A lysine on a helix of the target, an acetyltransferase, sits between an acidic and a hydrophobic side chain of the starting antibody Fv. It can meet both because it carries a positive charge at the end of a hydrocarbon stem.

Target sequence: MSKYNDLIDDATKLNEKELMEYYGYSGIFGRFQIRMKYINSWTLHRLAFSSPHSGFAIKMQRARGVEIGKNCHFNPYAFIDLIYPKLVHIEDNVTLGSFSMIFAHSNPTANLFLKNGEYPRKVGDVTIKSGAVINPGCIITSGVTIGKNSIVSPGSVVTQDVPDHCVVVGNPARVVKKIE

Starting Fv: VH: EVQLQESGPSLVKPSQTLSLTCSVTGDSAETFYRSWIRKFPGNKLEYMGYIGGWIDDDYHPSLKSRISITRDTSKNQYYLQLNSVTTEDTATYYCARIPLRYWGQGTSVTVSS VL: DIVLTQSPATLSVTPGDSVSLSCRASQSIMNNIHWYQQKSHESPRLLIKYAFRKLSGIPSRFSGSGSGTDFTLSINSVETEDFGMYFCQQKLRLLETFGGGTKLEIK

Predicted complex (target, then binder):
Amino acid sequence: MSKYNDLIDDATKLNEKELMEYYGYSGIFGRFQIRMKYINSWTLHRLAFSSPHSGFAIKMQRARGVEIGKNCHFNPYAFIDLIYPKLVHIEDNVTLGSFSMIFAHSNPTANLFLKNGEYPRKVGDVTIKSGAVINPGCIITSGVTIGKNSIVSPGSVVTQDVPDHCVVVGNPARVVKKIE
Amino acid sequence: EVQLQESGPSLVKPSQTLSLTCSVTGDSAETFYRSWIRKFPGNKLEYMGYIGGWIDDDYHPSLKSRISITRDTSKNQYYLQLNSVTTEDTATYYCARIPLRYWGQGTSVTVSS
Amino acid sequence: DIVLTQSPATLSVTPGDSVSLSCRASQSIMNNIHWYQQKSHESPRLLIKYAFRKLSGIPSRFSGSGSGTDFTLSINSVETEDFGMYFCQQKLRLLETFGGGTKLEIK
Repeated sequence: MSKYNDLIDDATKLNEKELMEYYGYSGIFGRFQIRMKYINSWTLHRLAFSSPHSGFAIKMQRARGVEIGKNCHFNPYAFIDLIYPKLVHIEDNVTLGSFSMIFAHSNPTANLFLKNGEYPRKVGDVTIKSGAVINPGCIITSGVTIGKNSIVSPGSVVTQDVPDHCVVVGNPARVVKKIE
Repeated sequence: EVQLQESGPSLVKPSQTLSLTCSVTGDSAETFYRSWIRKFPGNKLEYMGYIGGWIDDDYHPSLKSRISITRDTSKNQYYLQLNSVTTEDTATYYCARIPLRYWGQGTSVTVSS
Repeated sequence: DIVLTQSPATLSVTPGDSVSLSCRASQSIMNNIHWYQQKSHESPRLLIKYAFRKLSGIPSRFSGSGSGTDFTLSINSVETEDFGMYFCQQKLRLLETFGGGTKLEIK
């Protein structure tokens, strides 16, 4: 306990190191470069998030690195991971509902104890396969695949892969129906 | 269904340029990150690099001076160009989409005189 | 860069044996390890993503474990169709790296 502040001191250096390693940057210049990457991603996301026009929102998300197929529809206020947009893969004919959230990572950003223990930063790409529908208010967590033509019902929290041609509901989301 | 198919010469002479084509069906080559991976005769895999559409591309540091990945949306294809090849570039070459769930069948390329 | 070391290089077993394949990273990569199977003249097949998440259609005898630097692919009761090459891959960096592979062969 004599080093309580050292044990729970901010995880800023570790968080910066993790991001610099992701981009291959180093040194004081690397710290500046990761901040510029974040600001650019945030700025483009802000433009996409607030857009009433789906096509413009999709252009802005593609510009920051989200992979988006053809013939998709993004409703206003869709959120996609700010740090790892390149780990989010949206195939053709996908609909994103308003206030849906897609995360490709987890990190106890303010807590060095957890980060040095059982809860380090984790990244996991998200794939939303062709024709899937993400209804309003859904949370899609890191590392999951949403199967072809599946429906994520409003307000669902998806923590596991969703099979093709299924309807899922709840927190955590569970399959409640197969689509024939 | 997404399908990727490699094509190109099976034999290339040292110091020449290796040019390979990846033909894409069930998907648009205009979108998604597109990559090339190779497997050497000792079964060692090397991720060569990717093209990310209009924003960024990146390549393996050892290949940066002689590799180029490009795409042609009108033909739904993307390409690998590897300049100044040596016998150490003999490998099976695969095209792939990120995430690496979609791989081509691979094409064998031998570099010899 | 992040180096993945697979061991053993070759593993000779009889069908029905249970085996474990090791992949060790030169630095912590969290859970960012992916396991591939490659049979002769085929493209690699993804078996397990993110250390333990088995893909749809992968037999129940396959499982993955580990975090940080040490990772294991386990095959419970090897079948004749399981022989081939097994690779681990990290995707923590944008430019990914692969392990050197383990050949699983019939004894």

That lysine is Lys86. Target residues have no prefix, while H: and L: mark the binder's heavy and light chains, numbered sequentially rather than by an antibody scheme. Every structure and effect on binding here is computed, not measured. Each design mutates the baseline, the best design so far.

## Design 1

H:I55K, H:Y102K, L:M30E and L:L94W go in together. H:Ile55 rests on Ala63 and Arg64, H:Tyr102 grazes Glu91 and Lys129, L:Met30 lies against Arg121, and L:Leu94 against Tyr22 and Lys86. The predicted outcome is a large loss of binding. The model finds no reliable placement, so the cause is unresolved, though trading hydrophobic packing for charges may contribute.

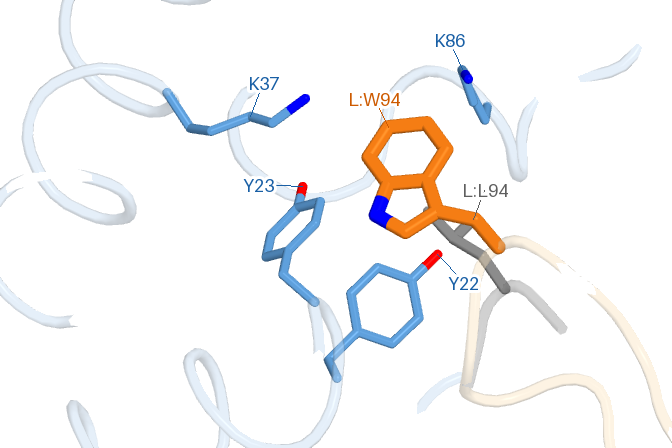
L:L94W near Tyr22, Tyr23 and Lys86, with the old side chain gray, the new one orange and target residues blue. Here and below, any dashes link polar atoms that lie close in one sampled model; the discussion ignores those that don't recur across predictions.

## Design 2

The mutations are H:F32S, H:Y33K, H:Y102N and L:K49R. In CDR-H1, H:Phe32 covers Glu67, Gly69, Ile90 and Glu91, while H:Tyr33 hydrogen-bonds to Gly65 and Glu67 and leans on Lys86. H:Tyr102 is peripheral. Framework L:Lys49 bonds to Gly143 and Thr145 and pairs with Asp161.

The modelled complex seems more loosely bound. Its pose is uncertain, and the loss of aromatic surface is only one possible explanation.

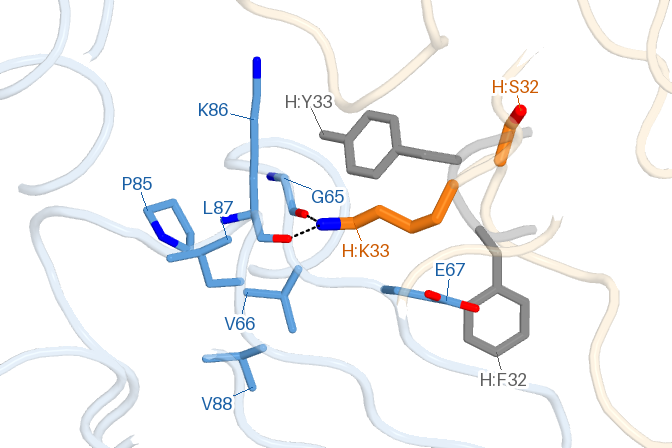
H:Y33K and H:F32S beside Gly65, Glu67 and Lys86.

## Design 3

This design combines H:T31Y, L:L92V and L:L94E. H:Thr31 skims Ile68 and Gly69. In CDR-L3, L:Leu92 brushes Tyr22, and L:Leu94 packs against Tyr22 and Lys86.

The variant is predicted to bind more tightly and becomes the baseline. H:Tyr31 spreads over Arg62, Ile68, Gly69 and Lys70, L:Val92 settles on Tyr22, and L:Glu94 forms a salt bridge with Lys86. Broader packing and the new charge pair plausibly outweigh the lost H:Glu30 bridge to Lys70, but their shares cannot be separated.

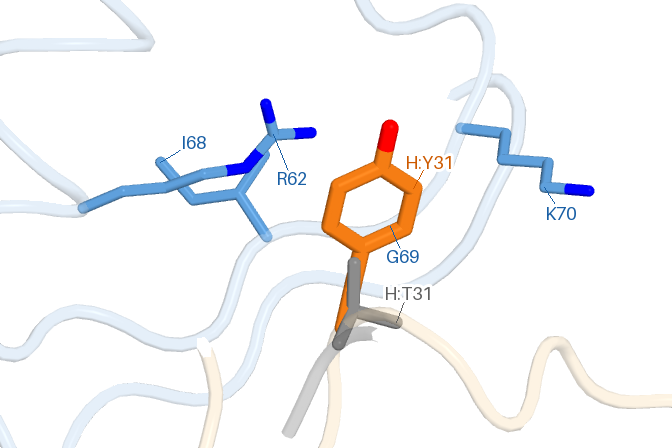
H:T31Y with Arg62, Ile68, Gly69 and Lys70.

## Design 4

H:G52A adds a methyl group to a CDR-H2 position with no lasting target contact. Predicted binding afterward is unchanged, and the baseline stays. The alanine does not reach the target either, which probably explains the neutral result.

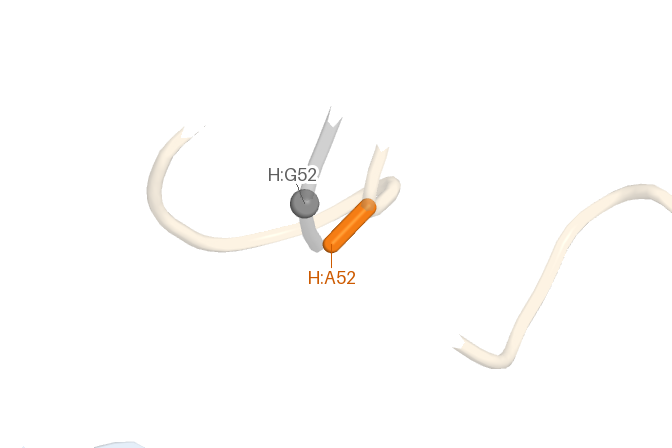
H:G52A, with no target residue close enough to draw.

## Design 5

H:W54M replaces a CDR-H2 tryptophan lying on Lys59, Arg62 and Ala63. The prediction marks it as probably neutral, and it is not kept. Methionine gives up Lys59 but still covers Arg62 and Ala63, so a flexible hydrophobic chain appears sufficient here.

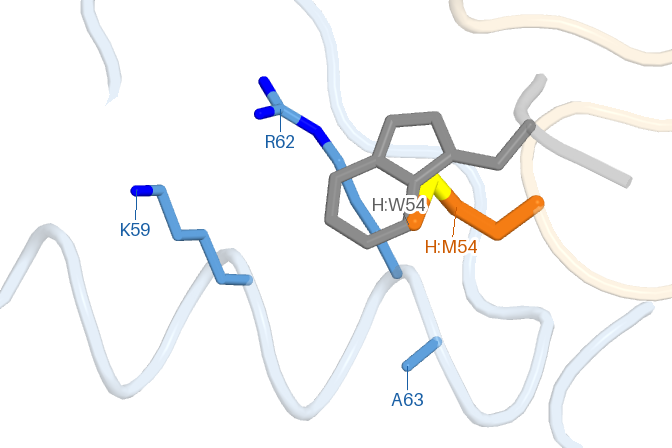
H:W54M beside Lys59, Arg62 and Ala63.

## Design 6

H:Y31R, L:Y50M and L:R93S come together. H:Tyr31 spans Arg62 and Ile68 through Lys70. L:Tyr50, in CDR-L2, lies along Val123 to Asp125 and bonds to the Asp125 backbone, while L:Arg93 touches Gly24.

The computed outcome is a loss of binding. H:Arg31 brings positive charge close to Arg62, and the new methionine and serine make only glancing contact. Repulsion and thinner packing may both contribute, despite a new bridge from L:Lys91 to Asp125.

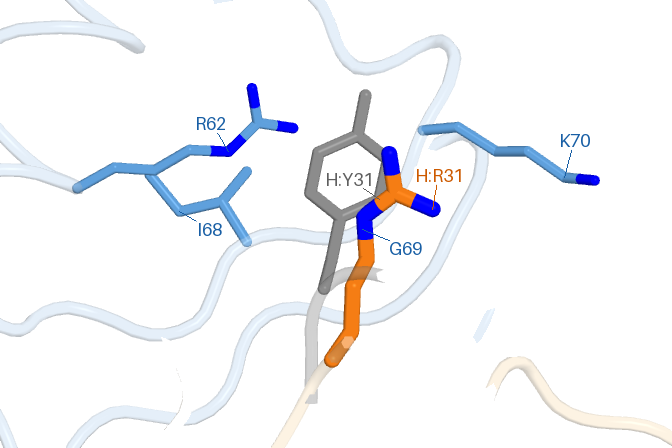
H:Y31R among Arg62, Ile68, Gly69 and Lys70.

## Design 7

H:G53L puts a side chain on a CDR-H2 glycine that has no stable target contact. The modelled complex seems more tightly bound, and this becomes the baseline.

Leucine packs against Arg62, H:Tyr50 now rests on Lys86, and L:Glu94 gains a backbone hydrogen bond with Tyr22. These contacts apparently outweigh the losses, which include H:Asp56's bridge to Lys86. Arginine's long stem offers a reasonable surface for a hydrophobic partner.

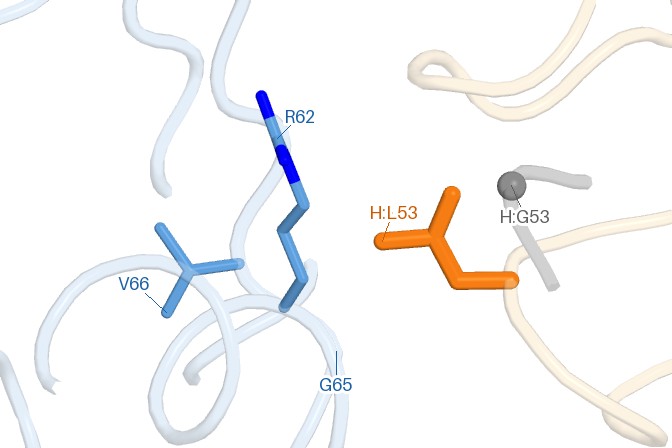
H:G53L near Arg62, Gly65 and Val66.

## Design 8

H:L53P removes the leucine on Arg62, and H:R101M replaces a CDR-H3 arginine that bonds to Thr145 but sits near the like-charged Lys129. The variant is expected to bind about as well as the baseline, which stands.

Proline loses the target and methionine only brushes Thr127. Relieved repulsion, a restored H:Asp56 bridge and a bond from H:Trp54 to the Arg62 backbone may compensate.

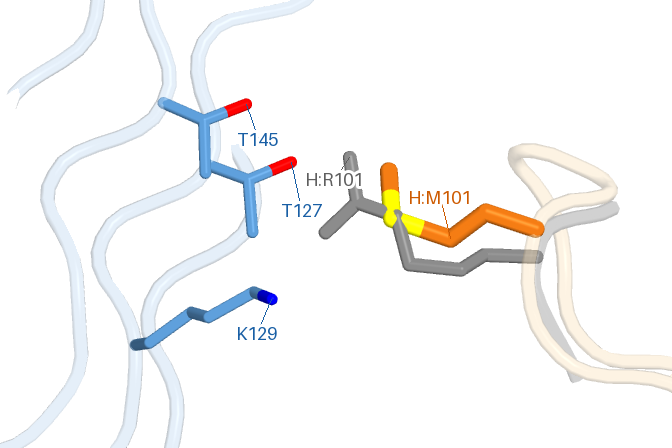
H:R101M with Thr127, Lys129 and Thr145.

## Design 9

H:Y33G and H:P99G introduce glycines. H:Tyr33 packs on Glu67 and Lys86 and bonds to Glu67 through its backbone. H:Pro99, in CDR-H3, contacts His89 and Asp125. Predicted binding improves, tentatively, and both mutations enter the baseline.

H:Gly33 keeps the backbone bond, which needs no side chain, and H:Gly99 just reaches Asp125. Meanwhile H:Phe32 gains Ile68, H:Trp54 bonds to Arg62, and H:Asp56 regains its Lys86 bridge. Less bulk may let these neighbors seat better.

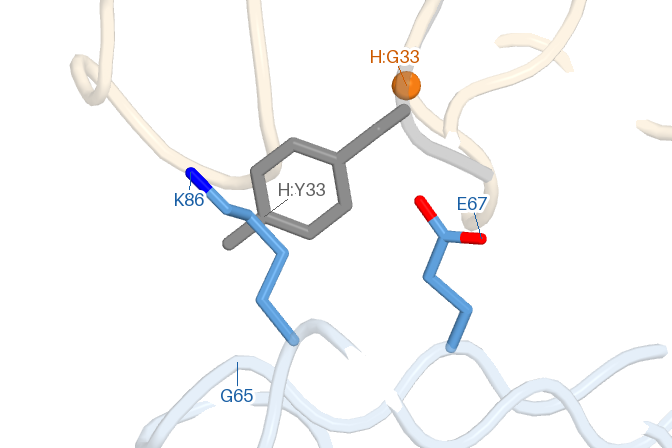
H:Y33G beside Gly65, Glu67 and Lys86.

## Design 10

L:M30W, L:R53Y and L:E94F all add aromatic rings. L:Met30 rests on Pro120 and L:Arg53 bonds to the Gly143 backbone. L:Glu94 engages Tyr22 and Tyr23 and pairs with Lys86. The model marks this as probably a much worse binder.

Tryptophan finds Glu18, Arg121 and Val123, and phenylalanine finds Tyr23 and Gly24, but the salt bridge and the Gly143 bond disappear. Added packing seems a poor substitute for these polar links.

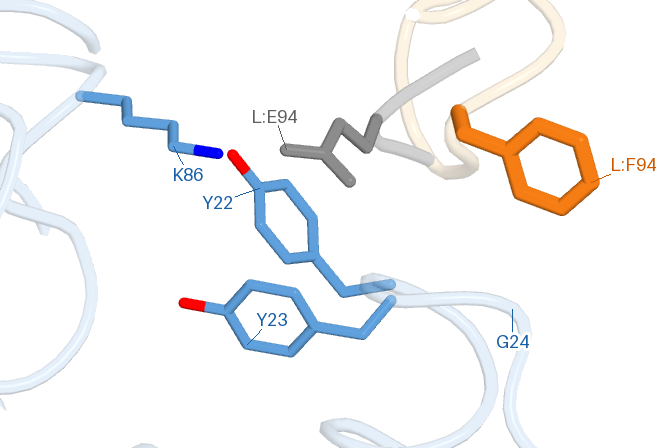
L:E94F with Tyr22, Tyr23, Gly24 and Lys86.

## Design 11

H:G99V enlarges the CDR-H3 glycine that grazes Asp125. The predicted outcome is a large loss of binding.

Valine and H:Ile98 now pack on His89, while H:Tyr50 loses its hydrogen bond to Lys86. The contacts hardly explain so large a drop. A branched side chain may strain the loop or crowd the interface.

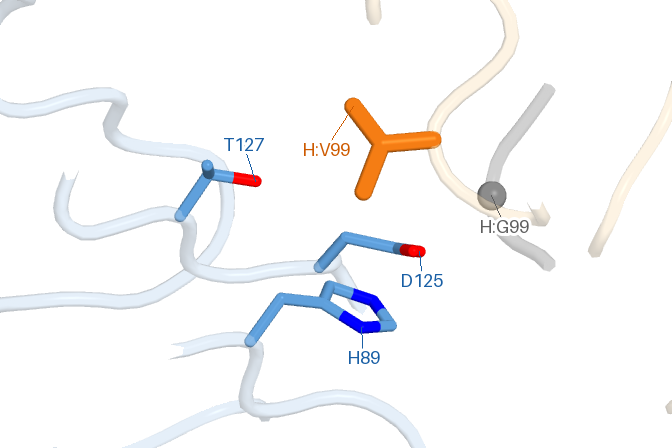
H:G99V near His89, Asp125 and Thr127.

## Design 12

The mutations are H:Y31F, L:N31R, L:Y50G and L:R93G. H:Tyr31 covers Arg62, Gly69 and Lys70, and L:Asn31 skims Lys122. L:Tyr50 lies on Gly124 and Gly143 and bonds to Asp125, while L:Arg93 pairs with Glu21.

The modelled complex seems far more loosely bound, with no dependable pose. The glycines remove side chains that gripped the target, a likelier cause than the missing hydroxyl of H:Phe31, although nothing isolates either.

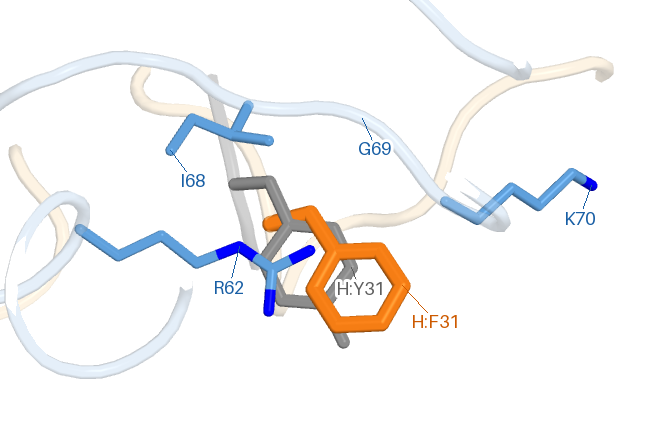
H:Y31F with Arg62, Ile68, Gly69 and Lys70.

## Design 13

L:N31F, L:Y50W and L:E94G alter the asparagine near Lys122, the tyrosine on Gly124 and Gly143, and the glutamate paired with Lys86. The variant is predicted to bind much less tightly than the baseline.

Phenylalanine finds no steady partner. Tryptophan covers Lys122 through Gly124 and Gly143 but lacks the bond to Asp125. Glycine makes a backbone bond with Glu21 and gives up the salt bridge. As in design 10, lost polar links may be responsible.

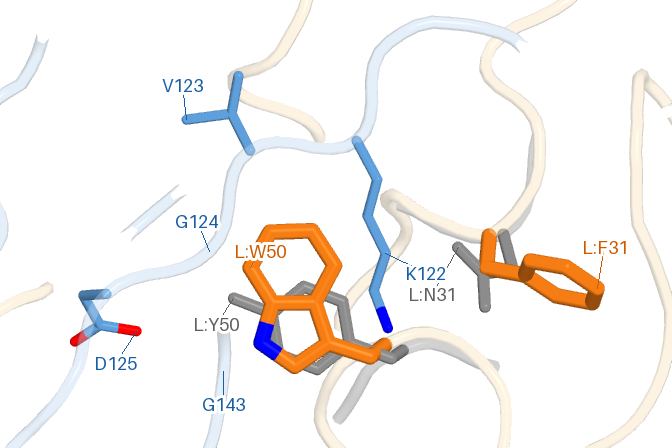
L:Y50W and L:N31F beside Lys122 to Asp125 and Gly143.

## Design 14

H:Y31K, H:W54Y and L:R93N replace the tyrosine over Arg62, Gly69 and Lys70, the tryptophan bonded to the Arg62 and Ala63 backbone, and the arginine paired with Glu21. Predicted binding afterward is sharply reduced.

The binder shifts, H:Gly33 loses its bond to Glu67, and all the new side chains touch only lightly. Like arginine in design 6, H:Lys31 may be unwelcome between Arg62 and Lys70, and it ends up by Asp92.

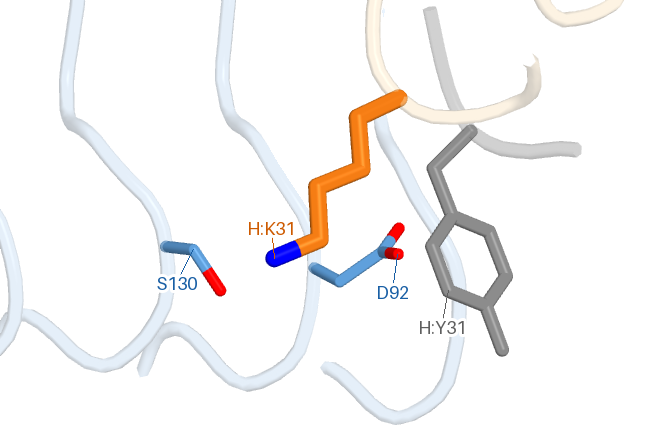
H:Y31K near Asp92 and Ser130, with the old binder overlaid on the new pose.

## Design 15

This design combines H:I98N, L:M30I, L:N31H and L:E96K. H:Ile98 brushes Glu67, Lys86 and His89, L:Met30 rests on Pro120, L:Asn31 grazes Lys122, and L:Glu96 makes no lasting contact. It is computed to be probably a better binder and becomes the baseline.

Isoleucine keeps Pro120, asparagine stays marginal, and neither histidine nor lysine holds the target. Packing on Lys86 passes from L:Glu94 to H:Asp56. These small changes do not explain the gain.

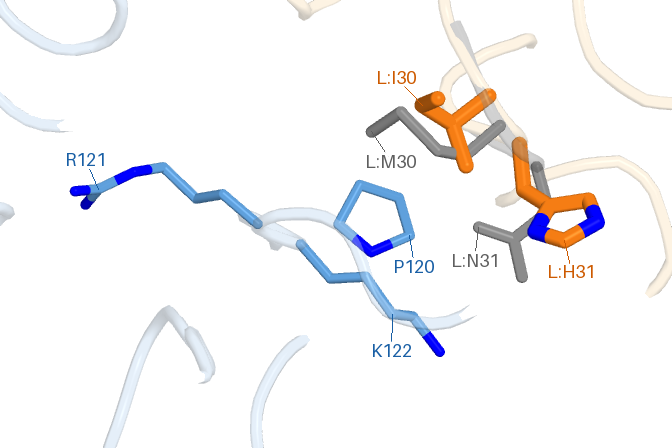
L:M30I and L:N31H near Pro120, Arg121 and Lys122.

## Design 16

H:D56N, L:Y50S and L:V92P change the aspartate paired with Lys86, the tyrosine on Gly124, Asp125 and Gly143, and the valine beside Tyr22. The predicted outcome is a large loss of binding.

Asparagine still touches Lys86 but cannot form a salt bridge, and serine and proline lose the target. Design 7 tolerated losing that bridge, so the missing tyrosine may matter more.

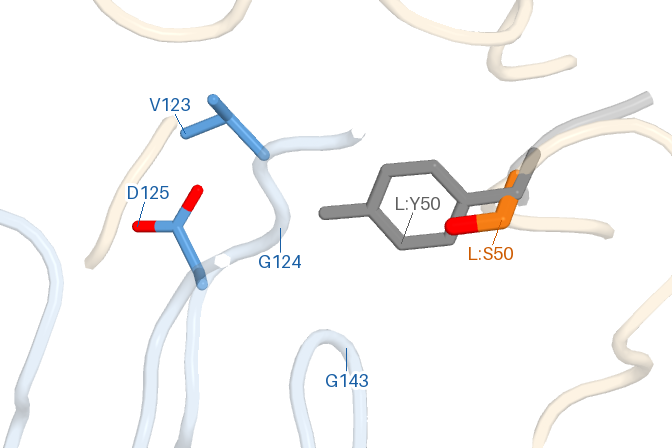
L:Y50S with Val123, Gly124, Asp125 and Gly143.

## What the predictions favor

Design 15 is the best overall, with a confidently modelled interface and predicted binding far better than the start. It carries H:T31Y, H:Y33G, H:G53L, H:I98N, H:P99G, L:M30I, L:N31H, L:L92V, L:L94E and L:E96K.

Final Fv: VH: EVQLQESGPSLVKPSQTLSLTCSVTGDSAEYFGRSWIRKFPGNKLEYMGYIGLWIDDDYHPSLKSRISITRDTSKNQYYLQLNSVTTEDTATYYCARNGLRYWGQGTSVTVSS VL: DIVLTQSPATLSVTPGDSVSLSCRASQSIIHNIHWYQQKSHESPRLLIKYAFRKLSGIPSRFSGSGSGTDFTLSINSVETEDFGMYFCQQKVRELKTFGGGTKLEIK

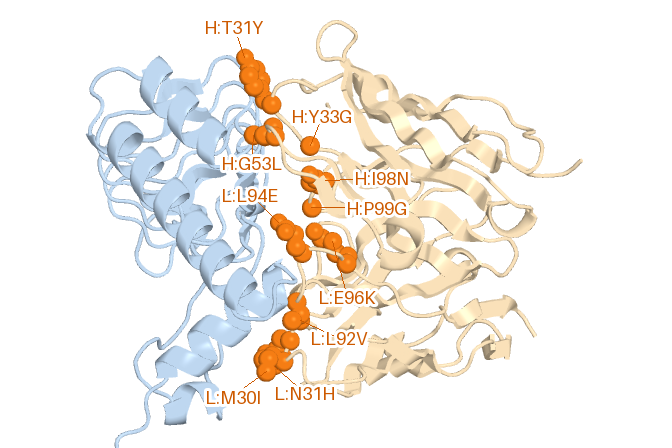
The final complex, with the target pale blue, the binder pale orange and the mutated side chains as orange spheres.

The predictions favor surrounding Lys86 with the acids H:Asp56 and L:Glu94 and a hydrogen bond from H:Tyr50. From Arg62 to Lys70, they favor uncharged packing by H:Tyr31, H:Phe32 and H:Leu53, with tryptophan or methionine at H:54. L:Tyr50 suits the exposed backbone around Gly124, Asp125 and Gly143, and every design replacing it fares worse, always alongside other mutations. Basic side chains meet the target's acids: H:Arg97 with Glu91, L:Lys49 with Asp161, L:Lys91 with Asp125, and L:Arg93 against Glu21.

Glycine is favored at H:99, and H:33 appears to need only its backbone. The predictions argue most directly against valine at H:99. From combined mutations, they also discourage positive charge at H:31 and trading the polar links of L:50 or L:94 for aromatic bulk.